A phenylalanine on a helix of 50S ribosomal protein L17 is the landmark of this binding site, offering an aromatic face next to a strand that a partner can pair with. The partner here is a 65-residue minibinder. All structures and outcomes below reflect how a computational model sees the interface, and none comes from an experiment.

Target sequence: MRHRVKKNLHFKGKDQAHRKSVVRSLVGSFFENGSLVTTNKRAFAIVGIIDRLIEVAKGPTTEYNKIRYITPEVFTEAASRAVMVIAPNYMDRHGGYTRITPLKYRMGDGALLVKLELV

Starting binder: QYPGVTYKLRVEKDEKGENIGVFIIYYRGRKYIYRYTVPGPDPDRMAEAYAQFYIAMFVEEVENQ

Co-folded model of the target and the binder:
């Protein structure tokens, strides 16, 4: 295996930390606003996270523990409290809490923009 | 071809009468559910086209989380 490939892998940690920060910002914005306009790729990446946080908020533990778990994933307590307000509406659903609607292709890079919203 | 990935697809109507593609992926013992609005006039064909595109994206994006 070539050392150049291994050297490039040393930078994955930095890129992954940036990706996690972008993801947390998007998820927080989604919960605070009830919807989000973003690229199709980013929407697809965060649907699973949104579902997991709603599942945590639906679970049997205390409100305090739920907020302690959720807040690091969304940056702010305001966003984590939004998850707590939303979750009771979905007690009869088992996953699939969001809907993706294609909007348009962005000028320049051609990325597909979508609206992600609660069902 | 993506080994270890299977899926189910159906088209539903939502409360506003819009067609919704429900795409359920099974991967490594976990279930992932994606719902996306599907434009007319041929919603079954569009849902299948979206599903094929999303299978490729699913492996890339889930493995990078």
């Amino acid at each position: 295996m070539r050392h150049r490939v291994k050297k490039n892998l040393h930078f994955k940690g930095k890129d992954q930390a940036h990706r996690k920060s972008v993801v947390r910002s998007l998820v927080g914005s989604f919960f605070e606003n009830g919807s989000l306009v973003t690229t199709n790729k980013r929407a697809f990446a965060i649907v699973g996270i949104i579902d997991r946080l709603i599942e945590v908020a639906k679970g049997p533990t205390t409100e305090y523990n739920k907020i302690r778990y959720i807040t690091p994933e969304v940056f702010t307590e305001a966003a984590s409290r939004a998850v707590m307000v939303i979750a009771p509406n979905y007690m009869d659903r088992h996953g699939g809490y969001t809907r993706i609607t294609p909007l348009k292709y962005r000028m320049g890079d051609g990325a597909l923009l979508v609206k992600l919203e609660l069902v | 071809q993506y080994p270890g990935v299977t899926y189910k697809l159906r088209v539903e109507k939502d409360e506003k009468g819009e067609n919704i593609g429900v795409f359920i992926i099974y991967y490594r013992g976990r279930k992932y559910i994606y719902r996306y609005t599907v434009p007319g006039p041929d919603p079954d064909r569009m849902a299948e086209a979206y599903a094929q595109f999303y299978i490729a994206m699913f492996v890339e994006e889930v493995e990078n989380q």

That phenylalanine is target F44. At the start, binder Y34 on the third strand and Y54, M57 and F58 on the helix gather around it. The third strand also pairs with the backbone of target I100, while acidic binder residues reach target R99, K41 and R19. Each step modifies the running best, and its changes are carried forward only if it ranks higher.

Step 1 is R35→K/T37→I, on the third strand. Both original residues form backbone hydrogen bonds with target I100. R35 also bonds to the backbone of target G96 and lies near R93, while T37 rests against target R99 and hydrogen-bonds to T101. The variant is predicted to be far less able to bind. It cannot be placed reliably on the target. Isoleucine lacks threonine's hydroxyl, which may matter at T101, but the two changes are not separated.

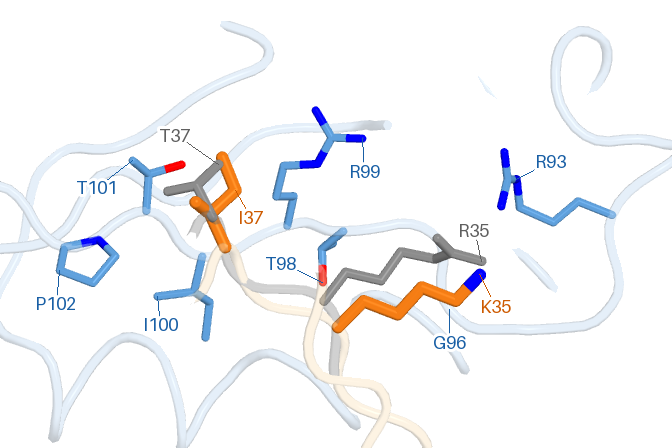
R35→K/T37→I near target R93, G96, I100 and T101, with old side chains gray, new ones orange and target residues blue. Dashes in these pictures mark polar contacts in a single prediction; the description keeps to bonds found in a majority of the models.

Step 2 is I33→F/Y34→L. Binder I33 lies over target G95 and G96, and Y34 touches F44 and V47. For binding, the pair presumably puts the design about on par with the running best, and it is not kept. F33 covers the same glycines, L34 meets target V47 and I100, and binder Y32 now engages F44, perhaps making up for the missing ring.

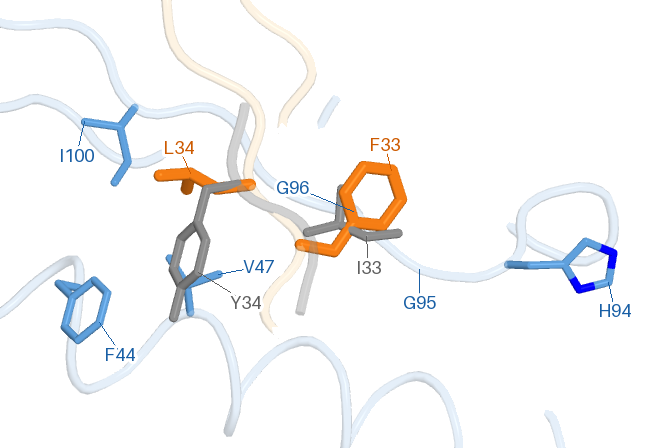
I33→F/Y34→L with target F44, V47, G95, G96 and I100.

Step 3, Y34→V/R35→P, replaces the ring against target F44 and V47 and the arginine paired with I100. The prediction is a large loss of affinity, with no dependable binding pose. Proline has no backbone amide hydrogen to donate, so it probably disrupts strand pairing, though valine may contribute.

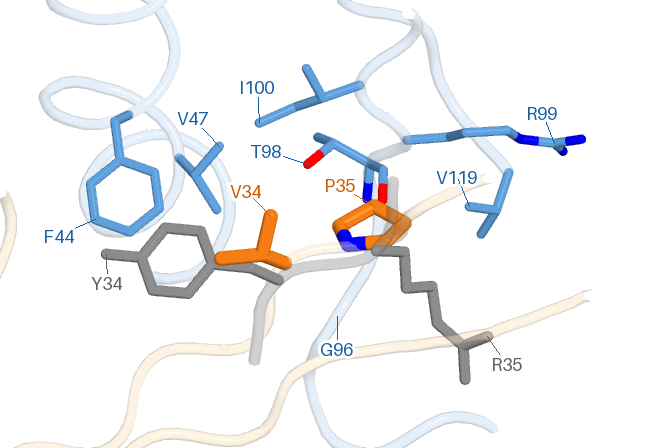
Y34→V/R35→P laid onto the earlier design's pose, beside target F44, V47, G96 and I100.

Step 4 is D14→Q, on the first strand, where the aspartate forms a salt bridge with target R99. The change is computed to be strongly unfavorable for binding. The model no longer settles on a complex. Glutamine is polar but neutral, which suggests that the negative charge facing R99 matters.

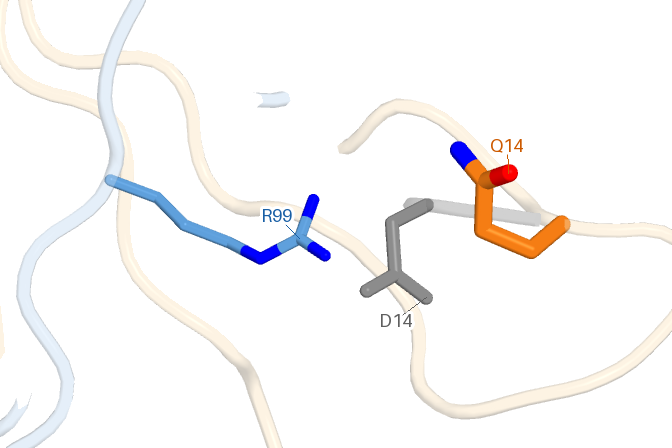
D14→Q beside target R99.

Step 5, Y34→W, changes only the tyrosine touching target F44 and V47. Incorporating it is expected to reduce affinity. No trustworthy contacts emerge, but the larger indole may fit poorly among the side chains around F44.

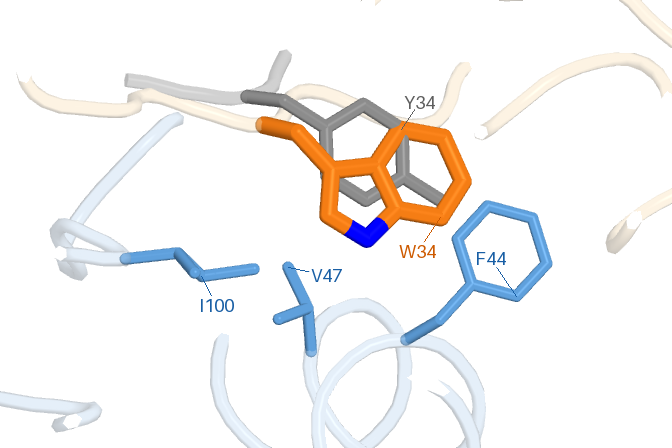
Y34→W with target F44, V47 and I100.

Step 6 is D14→T/E15→Q/Y54→F/E61→D. Binder D14 pairs with target R99, and loop residue E15 has no steady partner. On the helix, Y54 bonds to target N40 and touches F44, while E61 bridges to R19 and K41 and touches A45. The variant is predicted to be less able to bind, and its placement is uncertain. Losing the charge at position 14 is a plausible cause, given step 4, though the other changes blur the reading.

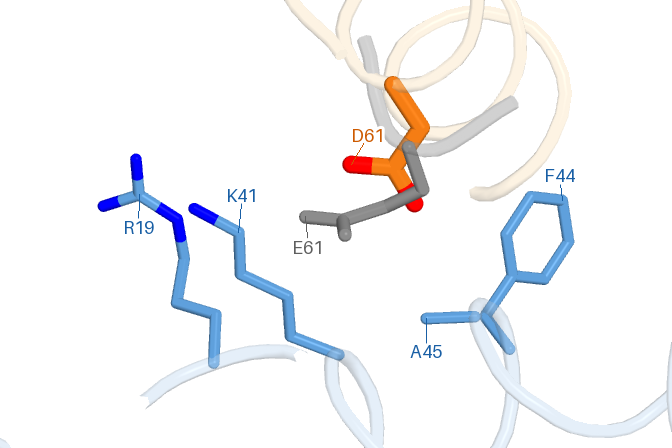
E61→D with target R19, K41, F44 and A45.

Step 7 is I20→V/Y36→R/Y54→H/N64→Y. Binder I20, on the second strand, leans on target R99, Y36 on I100, and Y54 on N40 and F44, while helix residue N64 makes no lasting contact. These changes presumably make the binder far inferior to the running best. There is no reliable pose to inspect. One possibility is that arginine at 36 is ill suited to a nonpolar patch close to positively charged target R99.

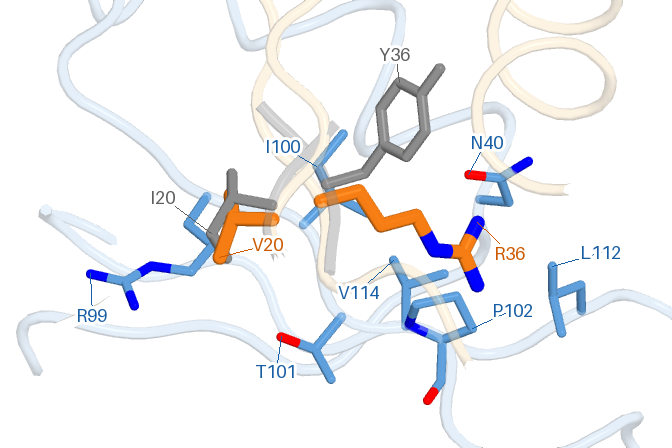
Y36→R and I20→V laid onto the earlier design's pose, near target N40, R99, I100 and P102.

Step 8 is R35→L/F53→R/M57→S/E61→Q. Binder R35 sits near the like charge of target R93. Along the helix, F53 grazes target N40, M57 covers K41 and F44, and E61 bridges to R19 and K41. Predicted affinity is roughly at parity, so the starting design stays. L35 preserves the strand pairing and rests on target G96, R53 only skims the target, S57 hardly reaches F44, and Q61 retains A45 without the salt bridges. Relief of repulsion may offset the lost contacts, or each may count for little.

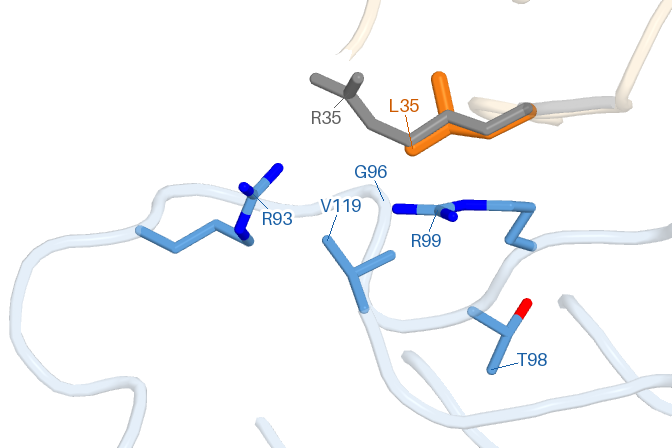
R35→L with target R93, G96, T98 and V119.

Step 9, R35→N, alters only that arginine beside target R93 and G96. The computed effect on binding is about nil, and the change is not kept. N35 bonds to the backbones of target G96 and T98 and still pairs with I100. Arginine therefore seems dispensable, but removing its charge is not enough for a gain.

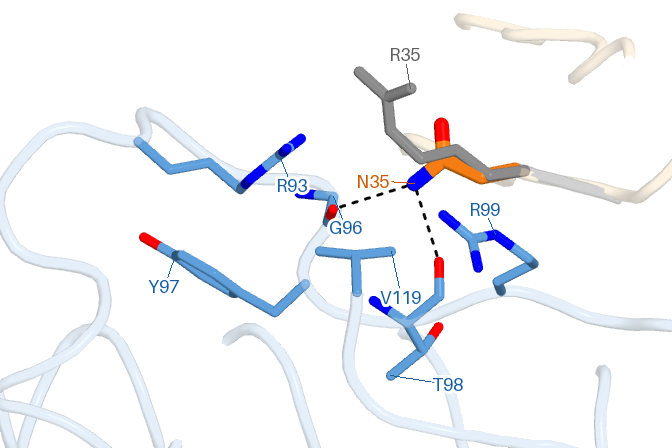
R35→N with target R93, G96 and T98.

Step 10 is I33→S/Q65→I. Binder I33 covers target G95 and G96, and the terminal Q65 brushes R19. Incorporating the pair is expected to reduce affinity. The binder's position becomes unclear. Serine may give up useful nonpolar contact or weaken the strand, but its effect is not isolated.

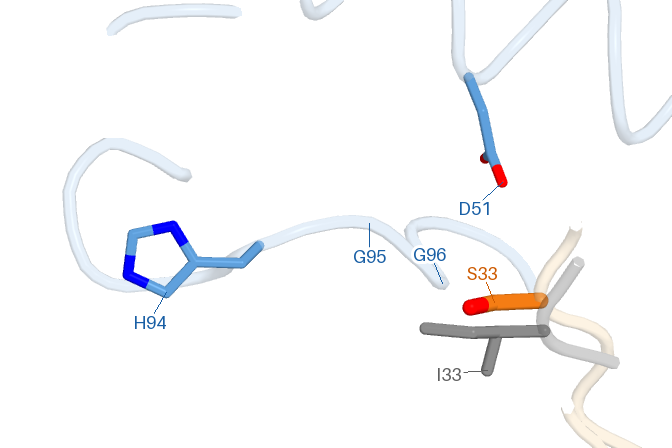
I33→S with target D51, H94, G95 and G96.

Step 11 is Y54→I, at the helix tyrosine that bonds to target N40 and touches F44. The variant is predicted to be far better able to bind, and it becomes the running best. I54 stays against F44, while binder Y36 takes over the hydrogen bond to N40. Binder R35 gains contact with target T98 and V119, and M57 leaves K41. A compact hydrophobic side chain probably serves F44 while letting the third strand seat more closely.

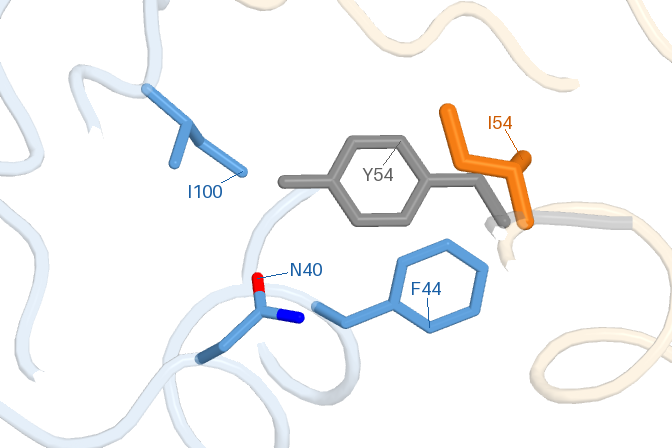
Y54→I with target N40, F44 and I100.

Step 12 is D14→Q/E15→P/Y36→F/E61→G. In the new running best, D14 and E15 both form salt bridges with target R99, Y36 bonds to N40 and touches I100, and E61 meets R19 and A45. The set presumably makes the binder far inferior to the running best. No convincing complex forms. Step 4 makes D14→Q a suspect, and losing the tyrosine hydroxyl or placing glycine in the helix could add to the cost.

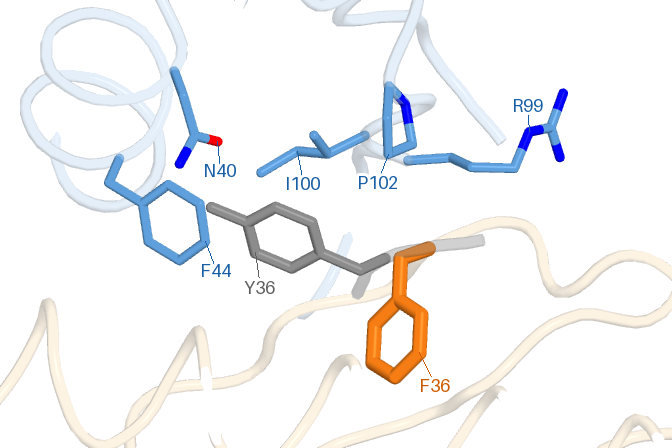
Y36→F with target N40, F44, I100 and P102.

Step 13, E63→D, shortens a helix residue that has no steady contact with the target. The result is a predicted loss of affinity. D63 also stays clear of the target, and binder R35 loses touch with target V119. The contacts do not really explain this, although aspartate generally suits helices less well than glutamate.

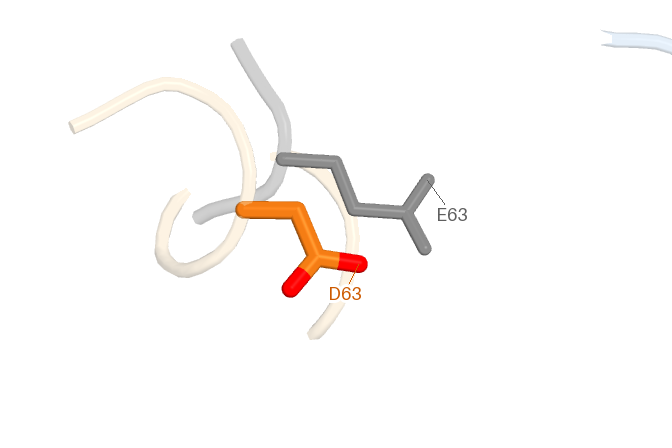
E63→D, with no target residue close enough to be drawn.

Step 14 is R35→H/F53→E. Binder R35 lies against target G96, T98 and V119, still close to R93, and F53 grazes N40. The pair is modelled as favorable for binding and is carried forward. H35 keeps the I100 pairing and bonds to the backbone of target T98, E53 still only grazes N40, and binder M57 regains K41. A mostly neutral histidine may ease repulsion, but asparagine offered similar chemistry without a gain, so histidine's shape, E53 or the presence of I54 may also matter.

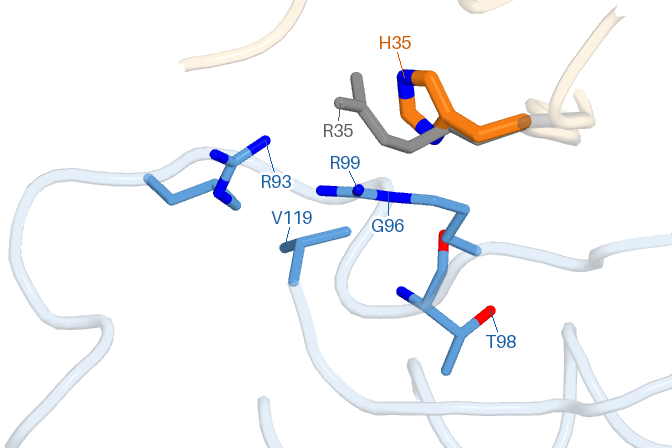
R35→H with target R93, G96, T98 and V119.

Step 15 is Y34→I/H35→R/E53→M/I54→Y. Binder Y34 touches target F44 and V47, H35 bonds to T98 and I100, E53 skims N40, and I54 meets F44. Incorporating these changes is expected to reduce affinity sharply. The pose shifts, I34 touches only F44, and R35 again faces target R93. Y54 reclaims target N40 while binder Y36 loses both N40 and P102. This mirrors step 11 and suggests that the two tyrosines compete for N40, though the other changes may share responsibility.

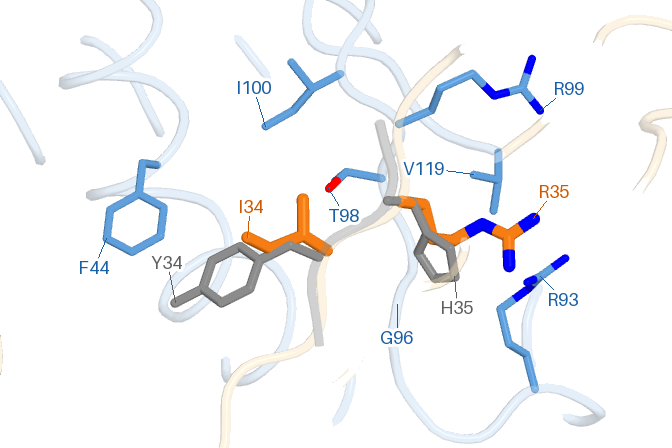
H35→R and Y34→I with target F44, R93, G96 and I100.

Step 16 is I20→V/Y32→R/I33→T/Y34→A. Binder I20 leans on target R99. On the third strand, Y32 has no steady partner, I33 now only brushes target V47, D51 and G96, and Y34 touches F44 and V47. The variant is predicted to be better able to bind and becomes the running best. R32 lies against F44 and bonds to its backbone, A34 still touches F44, T33 brushes V47, and V20 retains R99. Binder T37 gains a hydrogen bond to R99, while E61 loses its bridge to R19. Alanine may leave room for R32 to reach F44, but no single change can be credited.

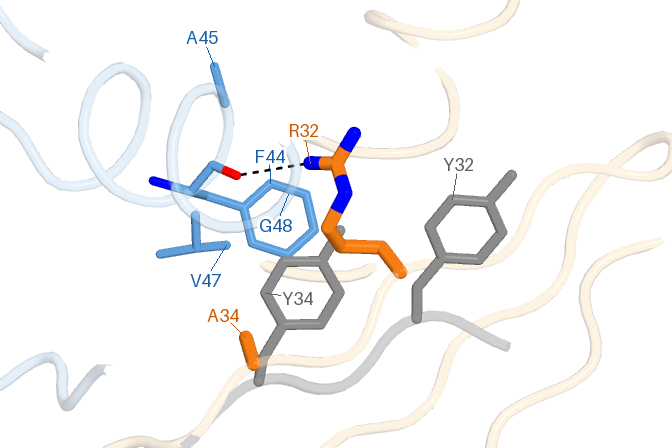
Y34→A and Y32→R with target F44, A45, V47 and G48.

The best design overall is the one from step 16. It carries I20→V/Y32→R/I33→T/Y34→A/R35→H/F53→E/Y54→I, ranks far above the start and has a confidently predicted interface.

Final binder: QYPGVTYKLRVEKDEKGENVGVFIIYYRGRKRTAHYTVPGPDPDRMAEAYAQEIIAMFVEEVENQ

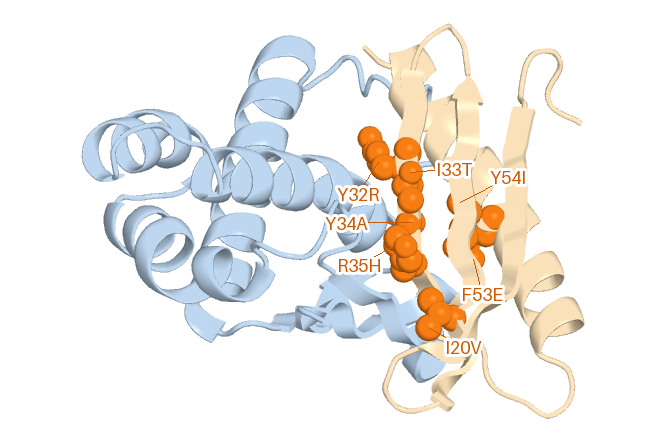
The whole final complex, with the target pale blue, the binder pale orange and side chains that differ from the start as orange spheres.

The predictions favor a binder that surrounds target F44 with nonpolar surface, here from I25, A34, I54, M57 and F58, with R32 reaching its backbone. The clearest single preference is isoleucine over tyrosine at 54, which appears to leave target N40 to binder Y36. They also favor a third strand paired with target I100 through positions 35 and 37, with histidine at 35 in the best design, tyrosine at 36 over target I100 and P102, and threonine at 37 bonding to R99 and T101. Acidic side chains suit the basic rim, above all binder D14 at target R99, with E15 at R93 and E60 at K41 in the final model. The predictions argue against neutralizing position 14, tryptophan at 34 and aspartate at 63 and, less certainly, against proline in the pairing strand or losing the hydroxyls at 36 and 37.